The target is a MORN repeat variant.

Target sequence: MKNELNKIDSIVELTNRTEKNYSEGIAEGPIVYKSIFRKNGGWEAYYLYQQQNDNPPLRIKYNEAGYKTYQKFEFYYQNGELIFAKLNVDFYRGKRKNKPIEKKYYFKNSKLISDSKPELENYGTEYIKRTEKTVRKMIYE

Starting minibinder: MSRERIIAEVLAAVREETGSPATVVDIRQDGNRYEVDVVLDDGTRLLVIVEDDPDRIVFAIRPRPRAS

Modelled complex:
């Protein structure tokens, strides 16, 4: 277990350290809420790739400005597979405004092998995998 | 949400993005995801991808890719 997590951390670190060697694509769009009391938001995605149209890329950074939260996602890939995800959630108001959430997800063979905050069930594996799928569909079709 | 409302929201999003009214020429659905082909007054074709979630709609508006 520890060796696998350390190996994944090393790949993530290498991707970030060598990002200047690659190209970066950008996509963005609106988010329209169904309640008239909720201010509309938006999303943006930055995807790091070696060859145009690589799917998946090496890394996706996805930012989502919602009406209550700002969420930052990072998705890292090796050999076409998701190996690591990181989620940061900032709250605009309320008791949690100064208590952001940070959660890390480690994957092997498309299965979760580690979750840094399993008690945060609202941000579980289903949530992170669905988000990753949606983002790739928005970027690549 | 109803298909009629999805179409209305797509046309509003396209109007906001492009400044142009548009006509829907095709709509495809897979669960909560829609792919909507629209044509602007000048003949420009766009693909609008819609994710219809319980509380919100997420849009991506793209040029229509060429068949190749």
């Amino acid at each position: 277990m520890k060796n696998e997590l350390n190996k994944i951390d090393s790949i993530v670190e290498l991707t970030n350290r060598t990002e200047k060697n690659y190209s970066e694509g950008i996509a963005e769009g609106p988010i329209v809420y169904k309640s008239i009391f909720r201010k509309n938001g938006g999303w943006e995605a930055y995807y790091l790739y070696q060859q145009q149209n690589d799917n998946p890329p090496l890394r996706i950074k996805y930012n989502e400005a919602g009406y209550k939260t700002y969420q930052k996602f990072e998705f890292y890939y090796q050999n076409g597979e998701l190996i690591f995800a990181k989620l940061n959630v900032d709250f605009y108001r309320g008791k949690r405004k100064n208590k952001p959430i940070e959660k890390k997800y480690y994957f092997k063979n498309s299965k979760l092998i580690s979750d840094s905050k399993p008690e945060l069930e609202n941000y579980g594996t289903e949530y992170i995998k669905r988000t990753e799928k949606t983002v790739r569909k928005m970027i690549y079709e | 949400m109803s298909r009629e409302r999805i179409i209305a929201e797509v046309l509003a999003a396209v109007r906001e993005e492009t400044g142009s009214p548009a006509t829907v020429v095709d709509i495809r659905q897979d669960g909560n995801r829609y792919e909507v082909d629209v044509v602007l007054d000048d003949g420009t074709r766009l693909l609008v991808i819609v994710e219809d979630d319980p509380d919100r709609i997420v849009f991506a508006i793209r040029p229509r890719p060429r068949a190749s």

All structures and binding effects described here are computed predictions, not measurements.

Round 1: What does p.Glu51Asp + p.Asp52Glu do to the starting design?

Prediction: The pair is predicted to be neutral. In the binder's third strand, the shorter Asp51 gives up packing against target Met138 but gains a hydrogen bond to Thr134 and a salt bridge to Arg130. Glu52 keeps the salt bridge to target Lys34 and now packs against it too. The extra contacts bring no clear gain, so the starting design remains the template, the best design so far.

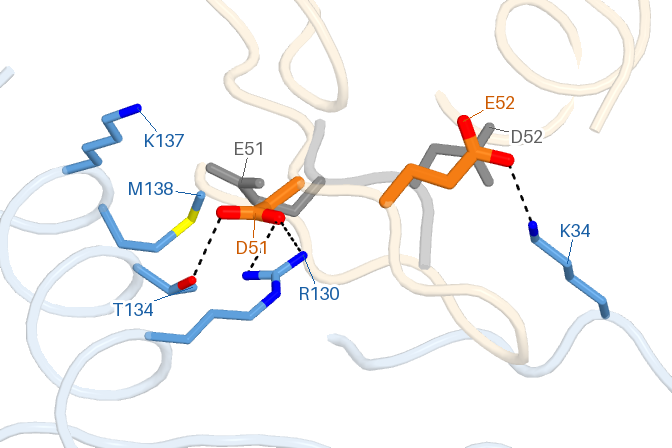
The p.Glu51Asp + p.Asp52Glu swaps near target Lys34, Arg130, Thr134 and Met138, with old side chains gray, new ones orange and target residues blue. Here and below, any dashes link polar atoms that lie close in one sampled model; a bond that most other predictions lack is treated as absent in the text.

Round 2: How does p.Glu51Asp + p.Ile57Val fare?

Prediction: This variant is expected to be a weaker binder and is dropped. Asp51 again trades target Met138 for a hydrogen bond to Thr134, this time without the salt bridge. In the fourth strand, Val57 keeps the backbone hydrogen bond to target Val32. The lost packing or the smaller side chain at 57 could be responsible.

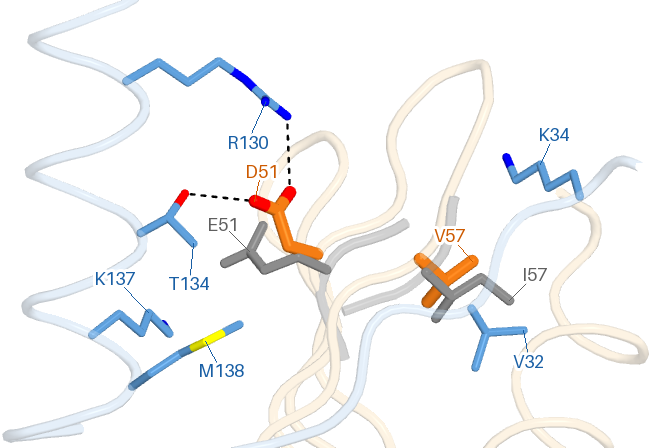
The p.Glu51Asp + p.Ile57Val swaps near target Val32, Thr134 and Met138.

Round 3: What about p.Asp55Glu + p.Ile57Leu?

Prediction: The combination is computed to be favorable and becomes the template. Glu55, in the loop before the fourth strand, preserves the backbone hydrogen bond to target Lys34 and the salt bridge to Arg38. Leu57 still pairs with the backbone of target Val32. These unchanged contacts don't explain the gain.

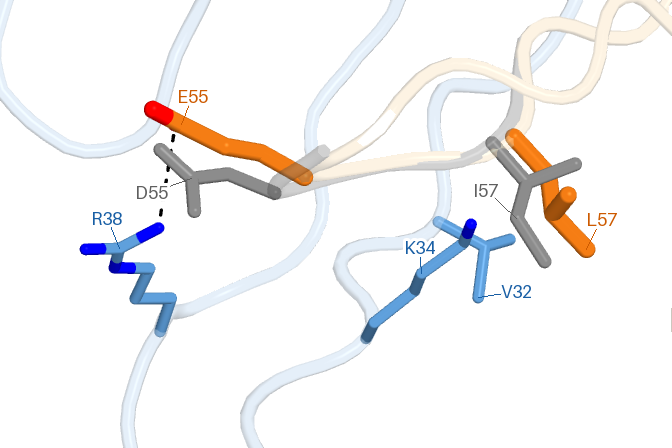
The p.Asp55Glu + p.Ile57Leu swaps beside target Val32, Lys34 and Arg38.

Round 4: Does p.Arg15Leu + p.Asp52Glu + p.Glu55Asp change anything?

Prediction: The effect is predicted to be neutral, and the template stays. Helix position 15 has no lasting target contact with either residue, Glu52 adds packing against target Lys34, and Asp55 bridges to Arg38 as glutamate did. Either acid seems to serve at 55, which hints that Leu57 mattered more in round 3, though the accompanying swaps blur the comparison.

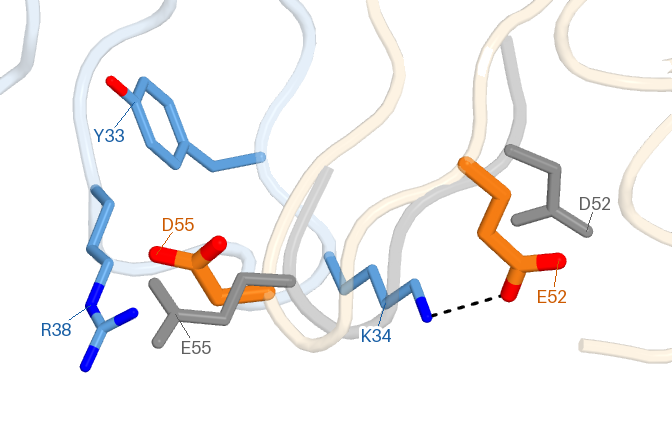
The p.Asp52Glu and p.Glu55Asp swaps near target Tyr33, Lys34 and Arg38.

Round 5: What happens with p.Leu47Glu + p.Ile49Ser?

Prediction: Binding is expected to stay about the same, so neither swap is kept. Both make the third strand more polar. Leu47 only grazed target Glu141, and Glu47 makes no lasting contact. The small Ser49 loses isoleucine's packing against target Met138, which suggests that this contact is dispensable here.

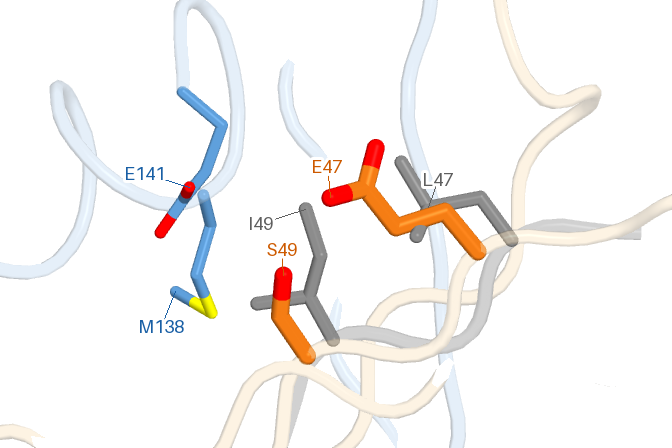
The p.Leu47Glu + p.Ile49Ser swaps near target Met138 and Glu141.

Round 6: How does the binder respond to p.Leu57Val + p.Phe59Asn?

Prediction: The pair is computed to be strongly unfavorable and is discarded. No reliable binding arrangement emerges. In the template, both positions form backbone hydrogen bonds with the target's strand, and Phe59 also packs against target Pro30 and Val32. A small, polar asparagine probably covers that greasy patch poorly, although Val57 may share the blame.

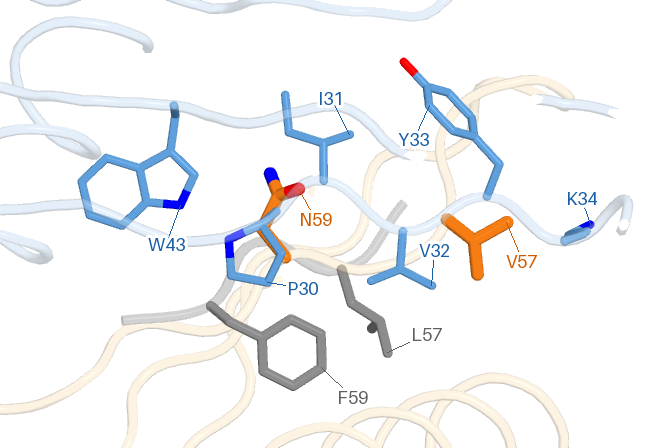
The p.Leu57Val + p.Phe59Asn swaps near target Pro30, Val32 and Trp43.

Round 7: What is the effect of p.Arg56Glu + p.Leu57Glu?

Prediction: This is expected to hurt badly, and the template stands. The complex cannot be modelled with confidence. Arg56 had lain against target Ile31 and Tyr33 and formed a salt bridge with Glu64, so a glutamate there would plausibly turn attraction into repulsion. Glu57 adds another charge where the backbone had paired with target Val32.

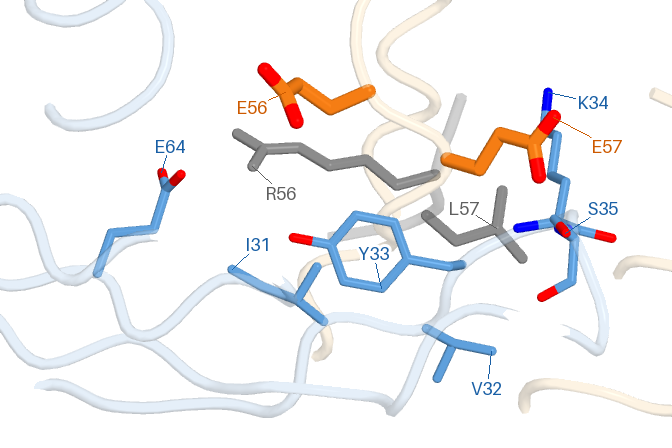
The p.Arg56Glu + p.Leu57Glu variant laid onto the template's pose, near target Ile31, Val32, Tyr33 and Glu64.

Round 8: Where does p.Met1Asp + p.Pro54Trp lead?

Prediction: The swaps are predicted to be deleterious and are left behind. Met1 packed against target Lys34, a contact that Asp1 lacks. Pro54 only brushed that lysine, whereas Trp54 makes a backbone hydrogen bond to it. Losing the methionine's packing, or proline's stiffening of the loop, may outweigh the new bond.

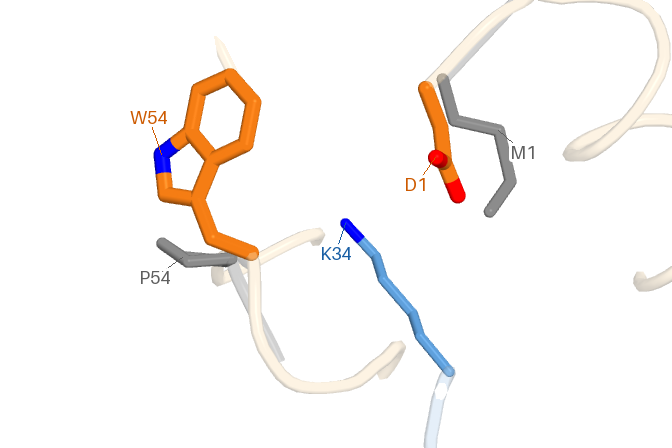
The p.Met1Asp + p.Pro54Trp swaps around target Lys34.

Round 9: What comes of p.Glu9Lys + p.Leu57Phe + p.Ala60Pro + p.Arg62Lys?

Prediction: The variant is expected to be a much weaker binder and is set aside. It finds no dependable position on the target. In the template, Glu9 grazes target Val32, Leu57 pairs with its backbone, Ala60 packs against Trp43, and Arg62 bonds to the backbone of Met138 and Ile139. Pro60 is a natural suspect, since proline lacks an amide hydrogen and distorts strands, but no swap is isolated.

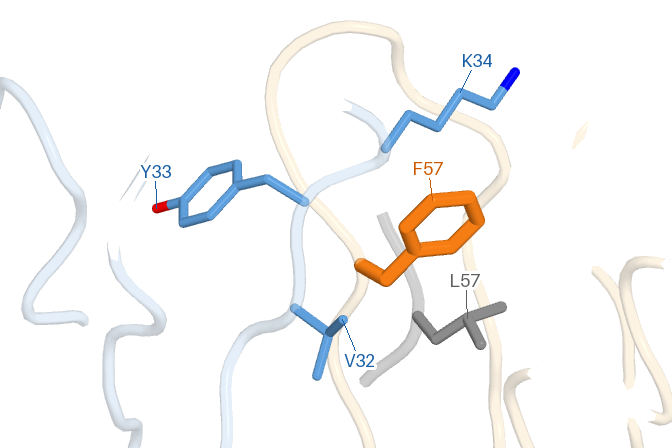
The p.Leu57Phe swap beside target Val32, Tyr33 and Lys34.

Round 10: How does p.Ala13Gln + p.Glu51Gln + p.Asp52Glu compare with the template?

Prediction: This set is predicted to be beneficial, and all three swaps carry forward. From the binder's helix, Gln13 reaches target Pro30 and Val32, where alanine made no lasting contact, and nearby Glu9 settles against Val32. Gln51 packs on target Thr134 instead of Met138, while Glu52 adds packing to its Lys34 salt bridge. Glu52 also appeared in two neutral rounds, so the glutamines are likelier contributors.

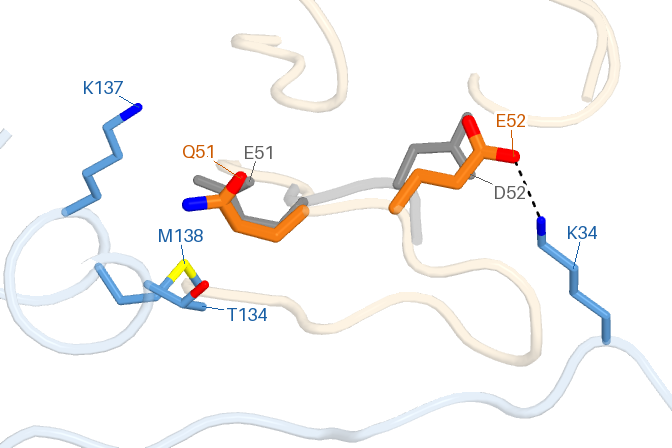
The p.Glu51Gln and p.Asp52Glu swaps near target Lys34, Thr134 and Met138.

Round 11: What does p.Glu35Tyr + p.Phe59Leu do?

Prediction: The pair is expected to help, giving a new template. In the second strand, Tyr35 hydrogen-bonds to target Glu141, where glutamate had no lasting contact and carried the same charge. Leu59 preserves phenylalanine's backbone hydrogen bonds and its packing against target Pro30 and Val32, so an aromatic ring seems unnecessary. The tyrosine's new bond is a plausible source of the gain.

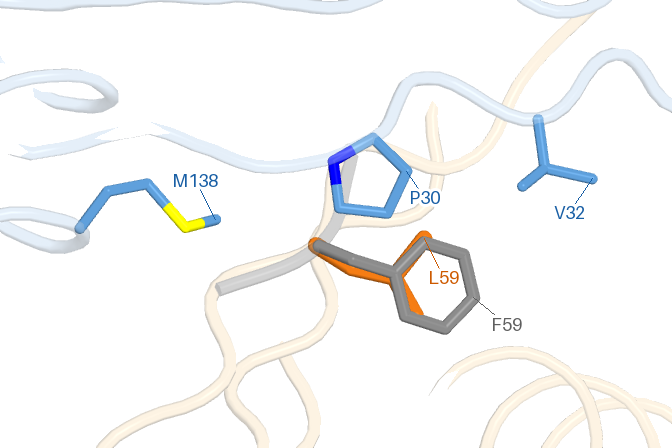
The p.Phe59Leu swap near target Pro30, Val32 and Met138.

Round 12: What follows from p.Glu9Asn + p.Gln13His + p.Asp53His + p.Arg56Tyr?

Prediction: Together they are computed to be highly unfavorable, and none is retained. Asn9 and His13 both loosen the helix's hold on target Val32, while His53 keeps the backbone hydrogen bond to Lys34. Tyr56 still lies against target Ile31 and Tyr33 but offers Glu64 a hydrogen bond in place of a salt bridge. Thinner packing and the lost charge pair may both count.

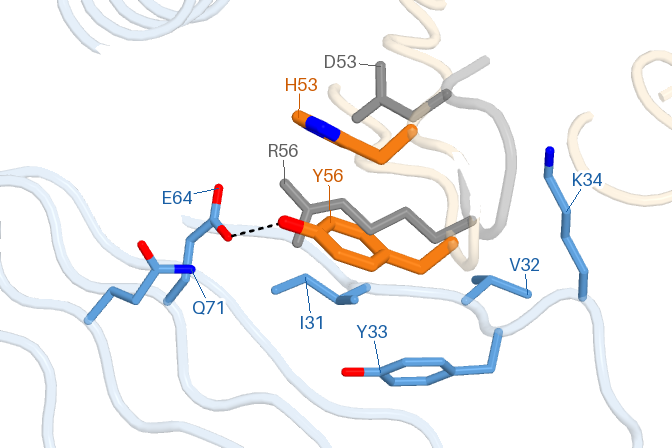
The p.Asp53His and p.Arg56Tyr swaps near target Ile31, Tyr33, Lys34 and Glu64.

Round 13: And p.Glu52Trp + p.Leu57Val?

Prediction: A far weaker binder is expected, so the template holds. Trp52 packs against target Lys34 but cannot replace glutamate's salt bridge. Val57 keeps its backbone bond, yet binder Leu59 slips off target Val32 and Met1 leaves Lys34. Every variant with Val57 has fallen behind, though always with another swap alongside.

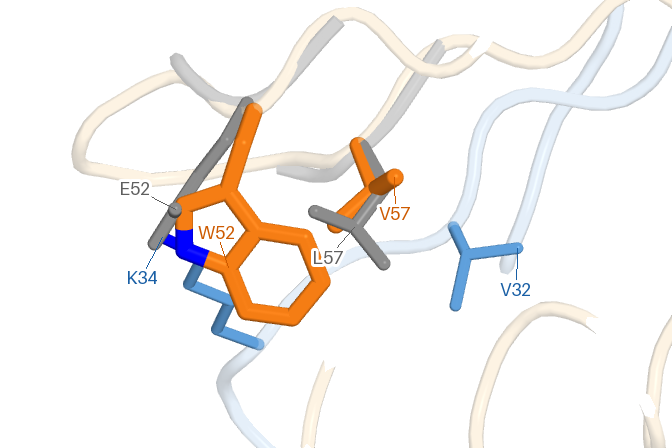
The p.Glu52Trp + p.Leu57Val swaps beside target Val32 and Lys34.

Round 14: What is the outcome of p.Ala12Val + p.Arg33Thr + p.Asp53Glu + p.Arg62Lys?

Prediction: This variant is expected to be a stronger binder and takes over as the template. The binder's Arg33, in the second strand, sat close to the equally positive target Lys137. Thr33 hydrogen-bonds to that lysine instead, and binder Gln51 now does too. Val12 makes no lasting contact, Glu53 keeps its backbone bond to target Lys34, and Lys62 retains arginine's bonds to the backbone of Met138, Ile139 and Glu141. Relief of charge repulsion is a reasonable, untested explanation.

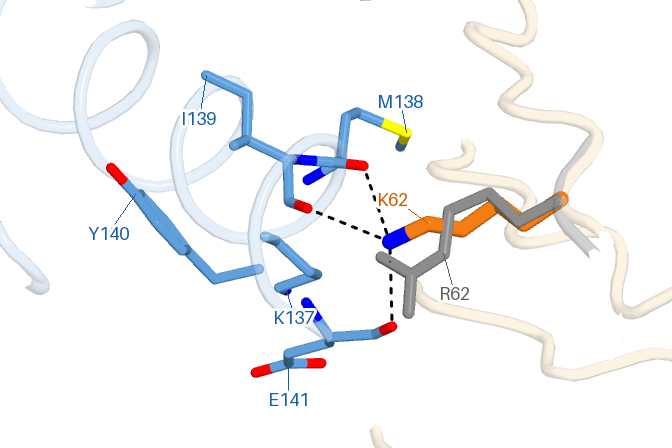
The p.Arg62Lys swap beside target residues Lys137 through Glu141.

Round 15: How does p.Leu47Asn + p.Ala60Asp turn out?

Prediction: The pair is predicted to be deleterious and is not adopted. Asn47 loses leucine's glancing contact with target Glu141. Ala60 packed against target Met138, and Asp60 lies against both Met138 and Trp43, probably poor surroundings for a charge. Binder Gln51 and Lys62 also lose their bonds to target Lys137 and Ile139, respectively.

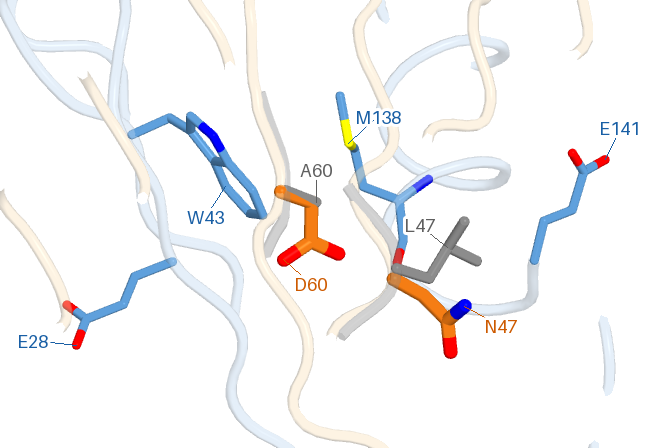
The p.Leu47Asn + p.Ala60Asp swaps near target Trp43, Met138 and Glu141.

Round 16: What does p.Tyr35Arg + p.Glu55Tyr + p.Leu57Ile bring?

Prediction: These swaps are expected to hurt severely and are rejected. Arg35 gives up the hydrogen bond to target Glu141 and puts positive charge next to Lys137. Tyr55 packs on target Lys34 but loses the backbone bond to it and the salt bridge to Arg38. Ile57 still pairs with target Val32, but the whole binder shifts, and Glu9 and Gln13 lose packing. Poorer charge matching may be part of the cause.

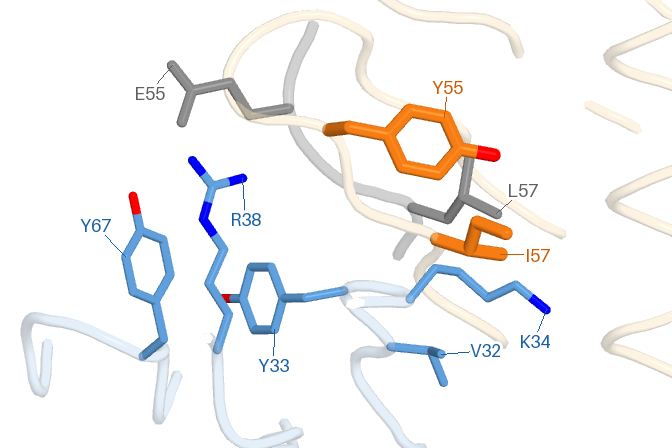
The p.Glu55Tyr and p.Leu57Ile swaps near target Val32, Lys34 and Arg38.

The best design overall comes from round 14 and includes the swaps of rounds 3, 10 and 11. It is predicted to bind far more strongly than the starting design, with a confidently modelled interface.

Final sequence: MSRERIIAEVLVQVREETGSPATVVDIRQDGNTYYVDVVLDDGTRLLVIVQEEPERLVLAIKPRPRAS

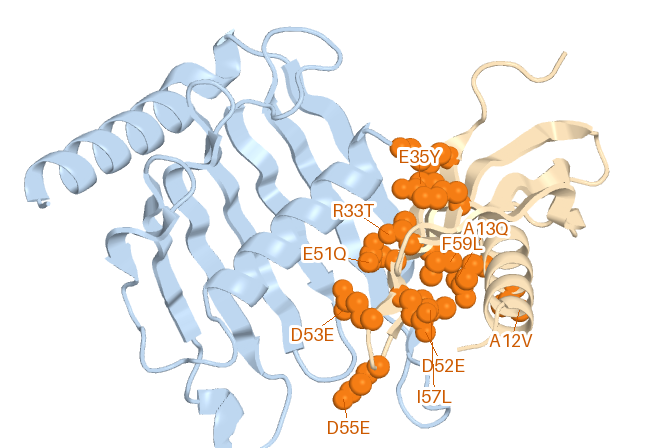
The final complex, with the target pale blue, the binder pale orange and side chains that differ from the start as orange spheres.

The predictions favor a binder whose positions 55, 57 and 59 pair backbone to backbone with target Lys34, Val32 and Pro30. They prefer leucine at 57, leucine or phenylalanine at 59 and a small nonpolar residue at 60, with Glu9 and Gln13 reaching from the helix to cover the Pro30 and Val32 patch.

Around this core, they favor matched charges: acids at 52 and 55 for target Lys34 and Arg38, and arginine at 56 for Glu64. Along the target's terminal helix, the best design places uncharged hydrogen-bonding residues at 33, 35 and 51, facing Lys137 and Glu141, while Lys62 bonds to the backbone.

Judging from swaps made in combination, the predictions argue against positive charge near target Lys137, aromatics in place of the salt-bridging residues, valine or glutamate at 57, asparagine at 59, and proline or aspartate at 60.